# Antibody swaps against a bacterial lipoyl-binding domain

The target is a bacterial lipoyl-binding domain-containing protein, and the sequence here may be just one domain of it.

Target sequence: MSTSDLLSEMPGSVVSIEKTVGDSVEADETILVIEAMKMEIPVAAPRAGKISTILVGPGDQISEGQKLAVIEF

The site combines strands and neighbouring loops, with methionines lying among charged side chains. The binder is an antibody Fv.

Starting design: VH: EVQLVQSGAEVKKPGESLKISCKGSGYDFKYYNIGWVRQMPGKGLEWMGYILPVVSYTRYSEKFKVQVTISADKSISTAYLQWSSLKASDTAMYYCARAIEIEGYIVQLAVWGQGTLVTVSS VL: DIVMTQTPLSLSVTPGQPASISCRSSQSLVNSDGNNDLHWYLQKPGQSPQLLIYEASNRFSGVPDRFSGSGSGTDFTLKISRVEAEDVGVYYCMQDGEVPYTFGQGTKVEIK

Computed backbone of the complex, before any changes:
Amino acid sequence: MSTSDLLSEMPGSVVSIEKTVGDSVEADETILVIEAMKMEIPVAAPRAGKISTILVGPGDQISEGQKLAVIEF
Amino acid sequence: EVQLVQSGAEVKKPGESLKISCKGSGYDFKYYNIGWVRQMPGKGLEWMGYILPVVSYTRYSEKFKVQVTISADKSISTAYLQWSSLKASDTAMYYCARAIEIEGYIVQLAVWGQGTLVTVSS
Amino acid sequence: DIVMTQTPLSLSVTPGQPASISCRSSQSLVNSDGNNDLHWYLQKPGQSPQLLIYEASNRFSGVPDRFSGSGSGTDFTLKISRVEAEDVGVYYCMQDGEVPYTFGQGTKVEIK
């Protein structure tokens, strides 16, 4: 079982979670949306896989490099 | 000193490709939007789109969405505007401009480059 | 798209006299924080645009205090208390509350 961490590339706040633990995703499929610089920015799966963990929820403040989710593949 | 320095004027023929640049200095380039604005000769300002370099996130005005590509290379603090096939109607001045944060406000298009004149003619 | 309408489109002013420029948006520019996403720019002849007023009423760094902005919601005003020769150019309002960002048509200010 291989895993890939979904990390934030910038600080911001979580707007919405678009997937549920157990969901399958394709590469570039949106997993969650953050707000930064007055923009809603989709955070997409870096590869196809299955979401094993979601570590944040709407309203959470996030830092650059923070783990947001884990994807199994 | 915060500066945006654009590439030099271009004289092109219809159908040619073009990529113009906007280099930022004096601030942490990758965290601030770079917007592109067109000014046709004798006309007003038109917002074309922006990029947030840190995540390569782009938004376009629908008018320009299929006409141009906005990109950035954050390792050299440079944003780009490019056409795959220029038309005579692309003749205009093109500005880049960055967002700033002032006292908790985010203000788009706050600091501007000097402009790049693009002339497309047969 | 939010339409920004400026009036007048052209203004000829005697030096030392006041000038007033109106900007009306097709929908409210009040954001979720209660601020107005409305900015004013001046493009002097042969130059790039420069920011004058941000968030409706705040002067940007280095802008003389003869420039002031007011208004909220859909109606905004830029005032120059005493027009000087260096104030000649085209003034634009712009909203950055939603994509696409949009400018007014511009108001050309000249000295007569």

On the target, E35, M39, E40, I41 and P42 lie in strands, while E9, M10, M37, K38 and E64 lie in loops. Binder residues are marked VH or VL and numbered sequentially along each chain, not by an antibody scheme. All structures and outcomes here are computed, not measured. Each candidate is made from the running best, initially the starting design, and compared with it.

## The CDR-H1 and CDR-H2 surface

What does VH Y31→V/V55→N do? In CDR-H1, VH Y31 rests against target M10 and E64 and hydrogen-bonds to E64. In CDR-H2, VH V55 touches target E9 and I41.

Result: The pair is predicted to be deleterious and is dropped. The model cannot place this candidate reliably, so its contacts are unknown, and this comparison cannot divide the loss between the swaps.

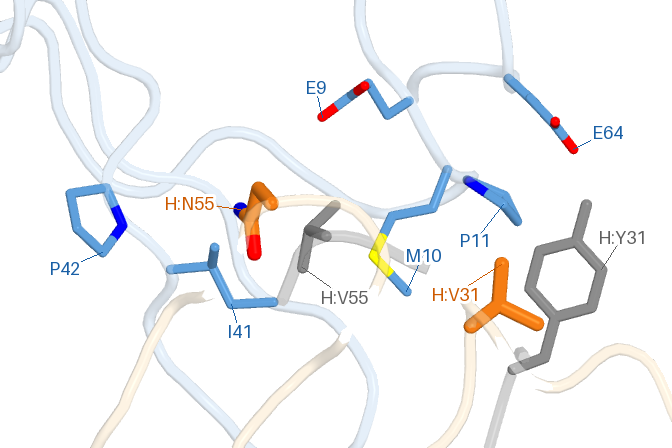
VH Y31→V/V55→N near target E9, M10, I41 and E64, with old side chains gray, new ones orange and target residues blue. Only one of the repeated predictions is pictured each time, with dashes for its possible hydrogen bonds; the discussion ignores those that don't recur across predictions.

How does VH Y31→M fare? A flexible, sulfur-containing chain replaces the aromatic ring that meets target M10 and E64.

Result: The swap is predicted to be neutral and is not kept. VH M31 touches target M10 but not E64, suggesting that the contact with E64 is dispensable here.

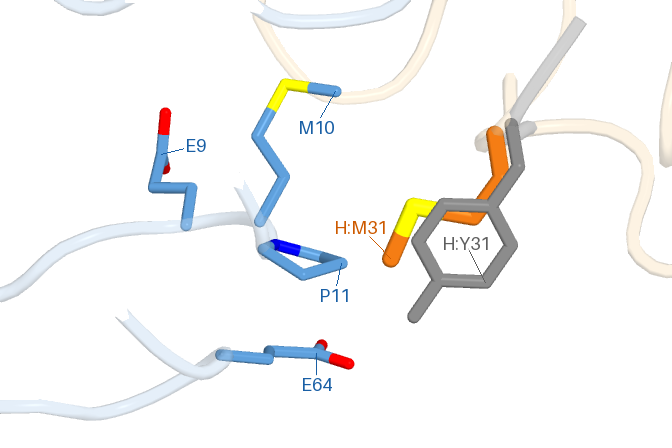
VH Y31→M beside target M10 and E64.

What about VH Y31→F/Y57→W? VH Y31 gives up its hydroxyl near target E64. VH Y57, in CDR-H2, lies against target M39, I41 and P42 and hydrogen-bonds to the backbone of E40.

Result: By the model, this candidate is about as likely to bind as the running best, which stays. VH F31 touches target M10 and E64, and VH W57 touches target M39 and P42. Neither keeps its predecessor's hydrogen bond, so aromatic packing may be enough.

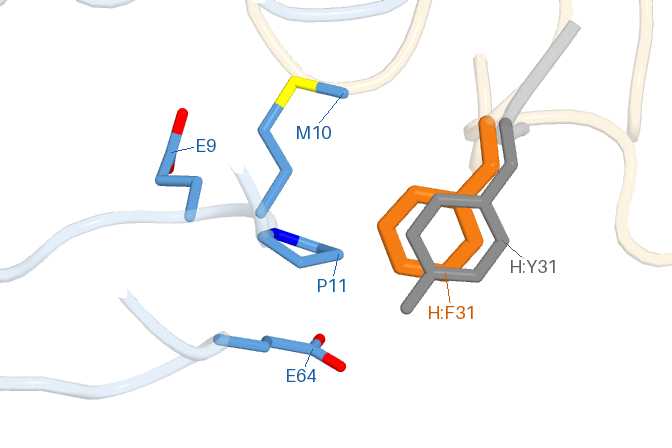
The VH Y31→F swap of this pair, with target M10 and E64.

What happens with VH Y31→F alone? Only the hydroxyl is removed from the residue that touches target M10 and hydrogen-bonds to E64.

Result: The modelled interface holds steady, and tyrosine stays. VH F31 still lies against both target residues, so the hydrogen bond appears to add little.

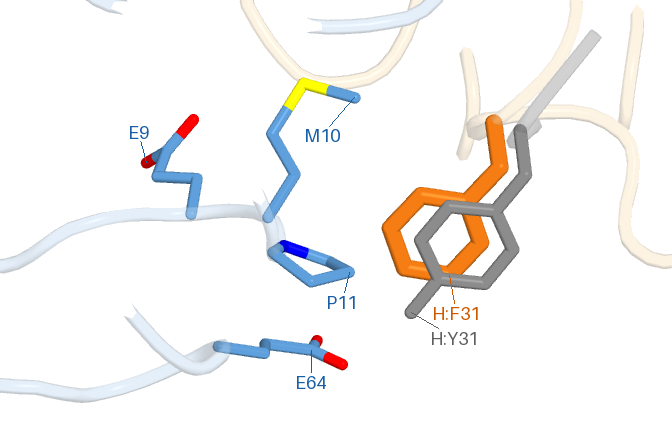
VH Y31→F with target E9, M10, P11 and E64.

What follows from VH N33→Y? This small CDR-H1 asparagine sits against target M39.

Result: The modelled interface deteriorates, and the swap is discarded. No trustworthy pose is available to explain why, though tyrosine may be too bulky for the space beside target M39.

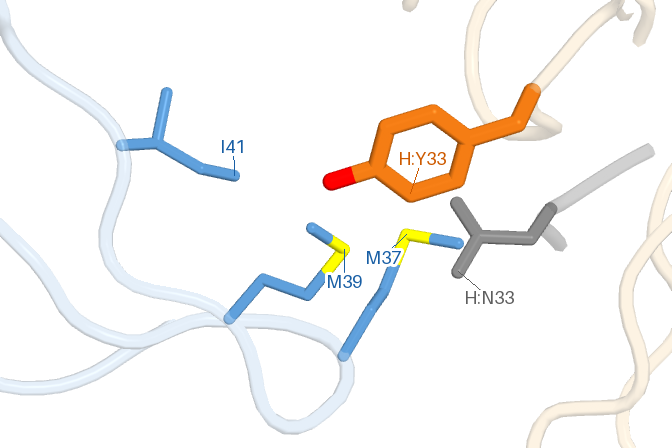
VH N33→Y near target M37, M39 and I41.

## CDR-H3, the light chain and the acidic residues of the site

What is the effect of VH I106→V/VL S32→K? In CDR-H3, VH I106 touches target M37 and K38, and its backbone hydrogen-bonds to K38. VL S32, in CDR-L1, has no consistent contact with the target.

Result: The pair is predicted to be beneficial and becomes the running best. VH V106 preserves the old contacts, VL K32 forms a salt bridge with target E35, and VH Q108 gains a hydrogen bond to the backbone of target M37. The new charge pairing is a plausible reason, but neither swap is tested alone.

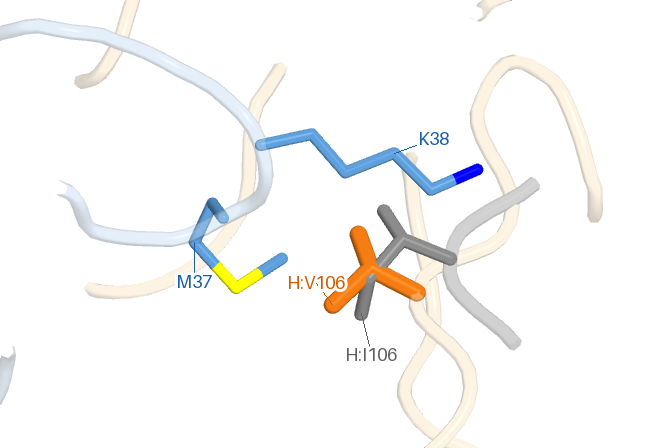
The VH I106→V swap of this pair, beside target M37 and K38.

How does VH Y31→F behave in this background? VH Y31 now leans on target E64 and hydrogen-bonds to it.

Result: The prediction is neutral, so the running best is unchanged. VH F31 loses the hydrogen bond but touches target M10 as well as E64. Either ring seems to serve.

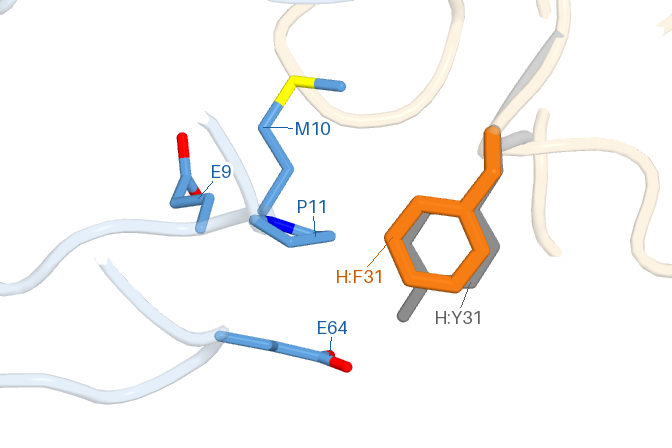
VH Y31→F next to target M10 and E64.

What does VH V55→R bring? A long, positively charged side chain replaces the valine that now touches target E9.

Result: This candidate is far less likely to bind, by the model, and is set aside. Its pose is too uncertain to read. Arginine might seem a natural partner for glutamate, but the position may need a compact, nonpolar side chain.

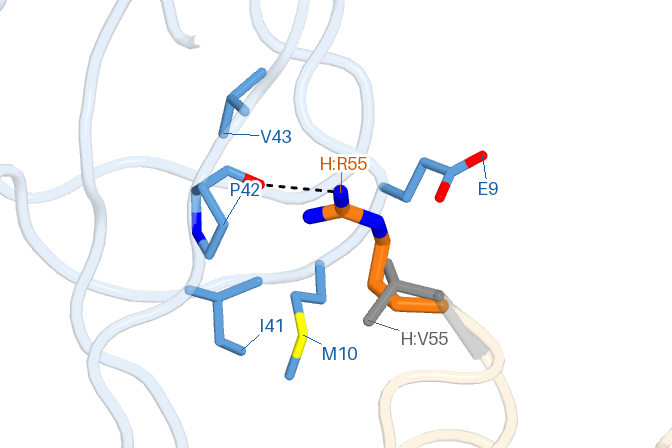
VH V55→R among target E9, M10, I41 and P42.

What happens with VL D96→N? In the running best, this CDR-L3 aspartate forms a salt bridge with target K38. Asparagine has a similar shape but no charge.

Result: The swap is predicted to be deleterious, and aspartate stays. VL N96 makes no lasting target contact. VH Y31 also loses its packing against target E64, VH Y57 its packing against target M39, and VH V106 its backbone hydrogen bond to target K38. The salt bridge may help hold the whole Fv in position.

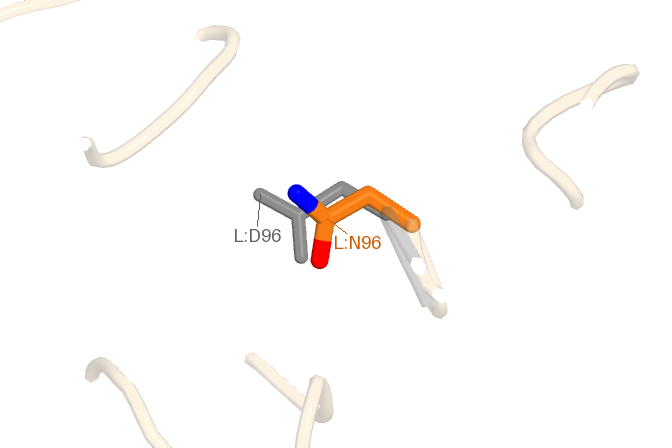
VL D96→N, with the old binder laid onto the new pose and no target residue close enough to draw.

And VH V55→N on its own? The valine against target E9 gives way to a polar residue of similar size.

Result: The modelled interface deteriorates sharply, and valine is retained. No dependable pose emerges. Since asparagine and arginine both fare badly, size alone is an unlikely explanation, and valine's nonpolar character or branched shape probably matters.

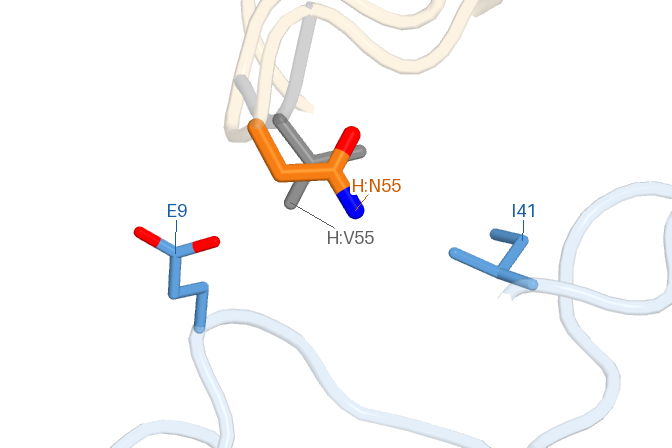
VH V55→N beside target E9 and I41.

## Around the target's methionines

How does VH Y32→E fare? The ring of this CDR-H1 tyrosine lies against target M37.

Result: Binding is less likely, by the model, and the swap is not carried forward. VH E32 only grazes target M37. A charged carboxylate is probably a poor substitute for an aromatic face next to methionine.

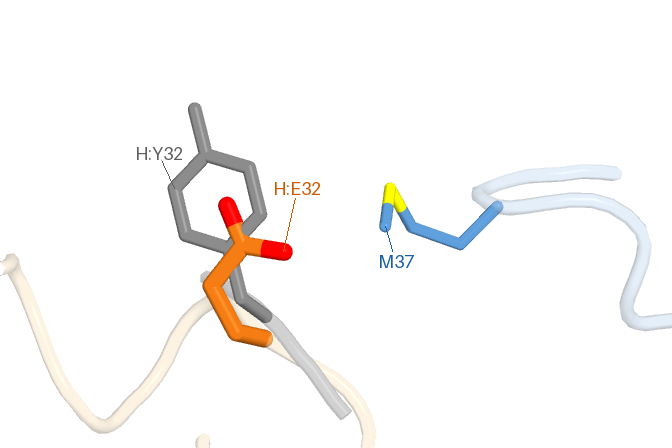
VH Y32→E beside target M37.

What comes of VH Y50→N? This CDR-H2 tyrosine rests on target M39, and its replacement is smaller and more polar.

Result: The modelled interface improves, making this candidate the running best. VH N50 has no persistent target contact, but VH L52 now reaches target M37. Removing the ring may let neighbouring residues settle around the methionines, although the contacts do not establish this.

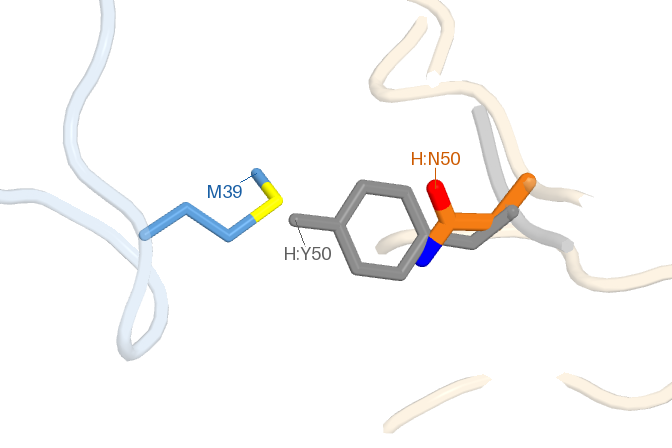
VH Y50→N near target M39.

What does VH V106→A/VL E55→Y do? VH V106 touches target M37 and K38, with a backbone hydrogen bond to K38. VL E55, in CDR-L2, forms a salt bridge with that same lysine.

Result: Together the swaps are predicted to be deleterious, and neither is kept. VH A106 retains target M37 and the backbone bond but no longer packs against K38. VL Y55 offers a hydrogen bond in place of the salt bridge, and VH L52 loses target M37. A looser hold on the lysine is a likely cause, though each swap's share is unknown.

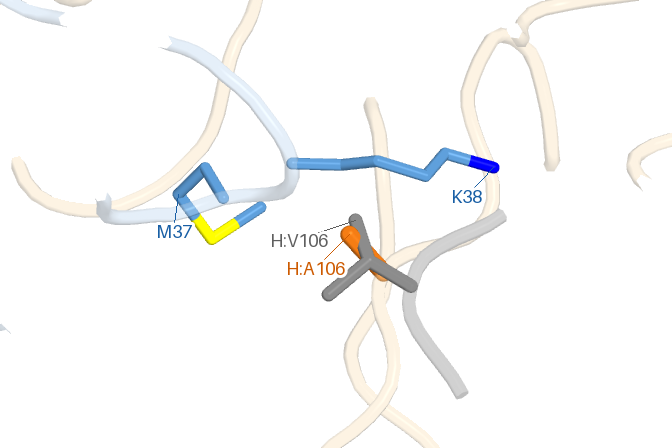
The VH V106→A swap of this pair, with target M37 and K38.

What is the effect of VH L52→V? This CDR-H2 leucine contacts target M10, M37 and M39.

Result: The model rates this candidate less likely to bind, so leucine remains. VH V52 still meets target M10 and M39 but misses M37. The shorter side chain probably fills the space among the methionines less well.

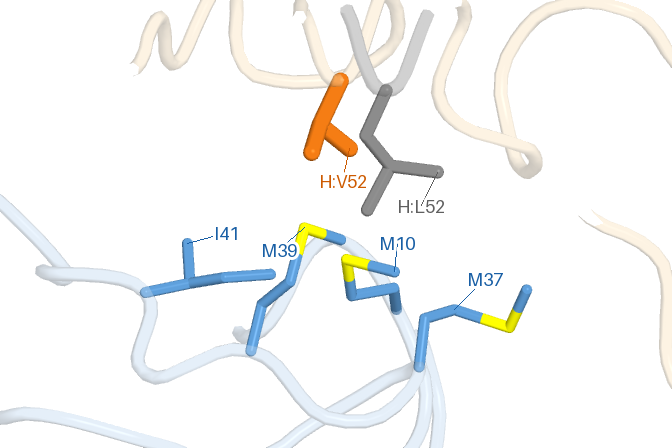
VH L52→V among target M10, M37, M39 and I41.

What about VH Y31→L? A branched aliphatic chain replaces the tyrosine that touches and hydrogen-bonds to target E64.

Result: The modelled interface deteriorates, and the running best stands. VH L31 merely brushes target M10 and M37, although VH V54 gains contact with target E9. Phenylalanine and methionine are tolerated in earlier backgrounds, so leucine's shape or reach is a likelier problem than the missing hydrogen bond.

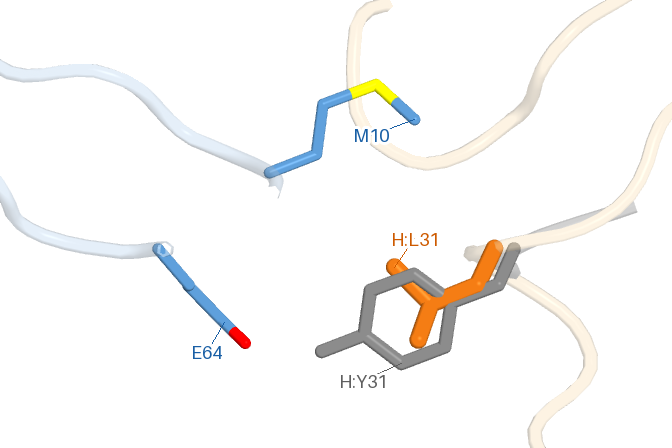
VH Y31→L near target M10 and E64.

What happens with VH N33→P? The asparagine against target M39 gives way to a compact ring that restricts the backbone.

Result: The swap is predicted to be beneficial and joins the running best. VH P33 touches both target M37 and M39, while VH L52 loses its contact with M37. Proline may supply nonpolar surface without tyrosine's bulk, and it may also steady CDR-H1.

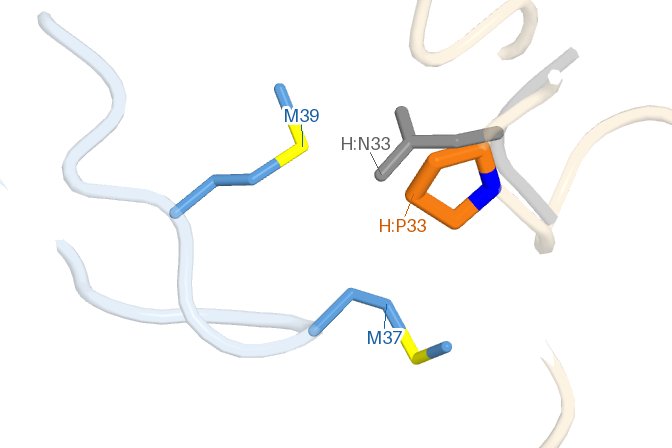
VH N33→P beside target M37 and M39.

## The whole interface

The best design overall carries VH N33→P/Y50→N/I106→V and VL S32→K. By the model, it is far more likely to bind than the starting design, and its interface is predicted with confidence.

Final design: VH: EVQLVQSGAEVKKPGESLKISCKGSGYDFKYYPIGWVRQMPGKGLEWMGNILPVVSYTRYSEKFKVQVTISADKSISTAYLQWSSLKASDTAMYYCARAIEIEGYVVQLAVWGQGTLVTVSS VL: DIVMTQTPLSLSVTPGQPASISCRSSQSLVNKDGNNDLHWYLQKPGQSPQLLIYEASNRFSGVPDRFSGSGSGTDFTLKISRVEAEDVGVYYCMQDGEVPYTFGQGTKVEIK

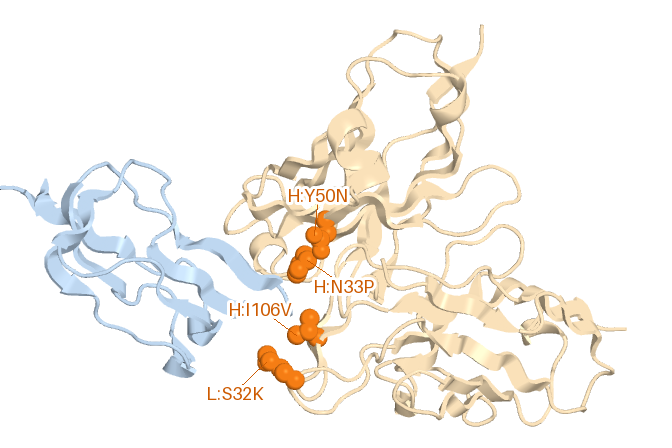
The whole final complex, with the target pale blue, the binder pale orange and side chains that differ from the start as orange spheres.

The predictions favor a closely fitted, mostly nonpolar surface over target M10, M37, M39 and I41. That means an aromatic ring at VH 32, proline at VH 33 and leucine's reach at VH 52, with valine at VH 55 next to target E9. VH 50 does better with asparagine than with tyrosine, even at the cost of a direct contact. VH 31 accepts tyrosine, phenylalanine or methionine. VH 57 lays a ring along the target's strand, and tryptophan is tolerated there alongside VH F31.

They also favor complementary charges on the light chain. Acidic VL D37, E55 and D96 surround target K38, which VH V106 also holds through packing and a backbone hydrogen bond. VL K32 pairs with target E35, though its predicted benefit is seen only together with VH V106.

The predictions argue most strongly against arginine or asparagine at VH 55. They also disfavor leucine at VH 31, glutamate at VH 32, tyrosine's bulk at VH 33, a shorter chain at VH 52, removing the charge at VL 96, and combining alanine at VH 106 with tyrosine at VL 55.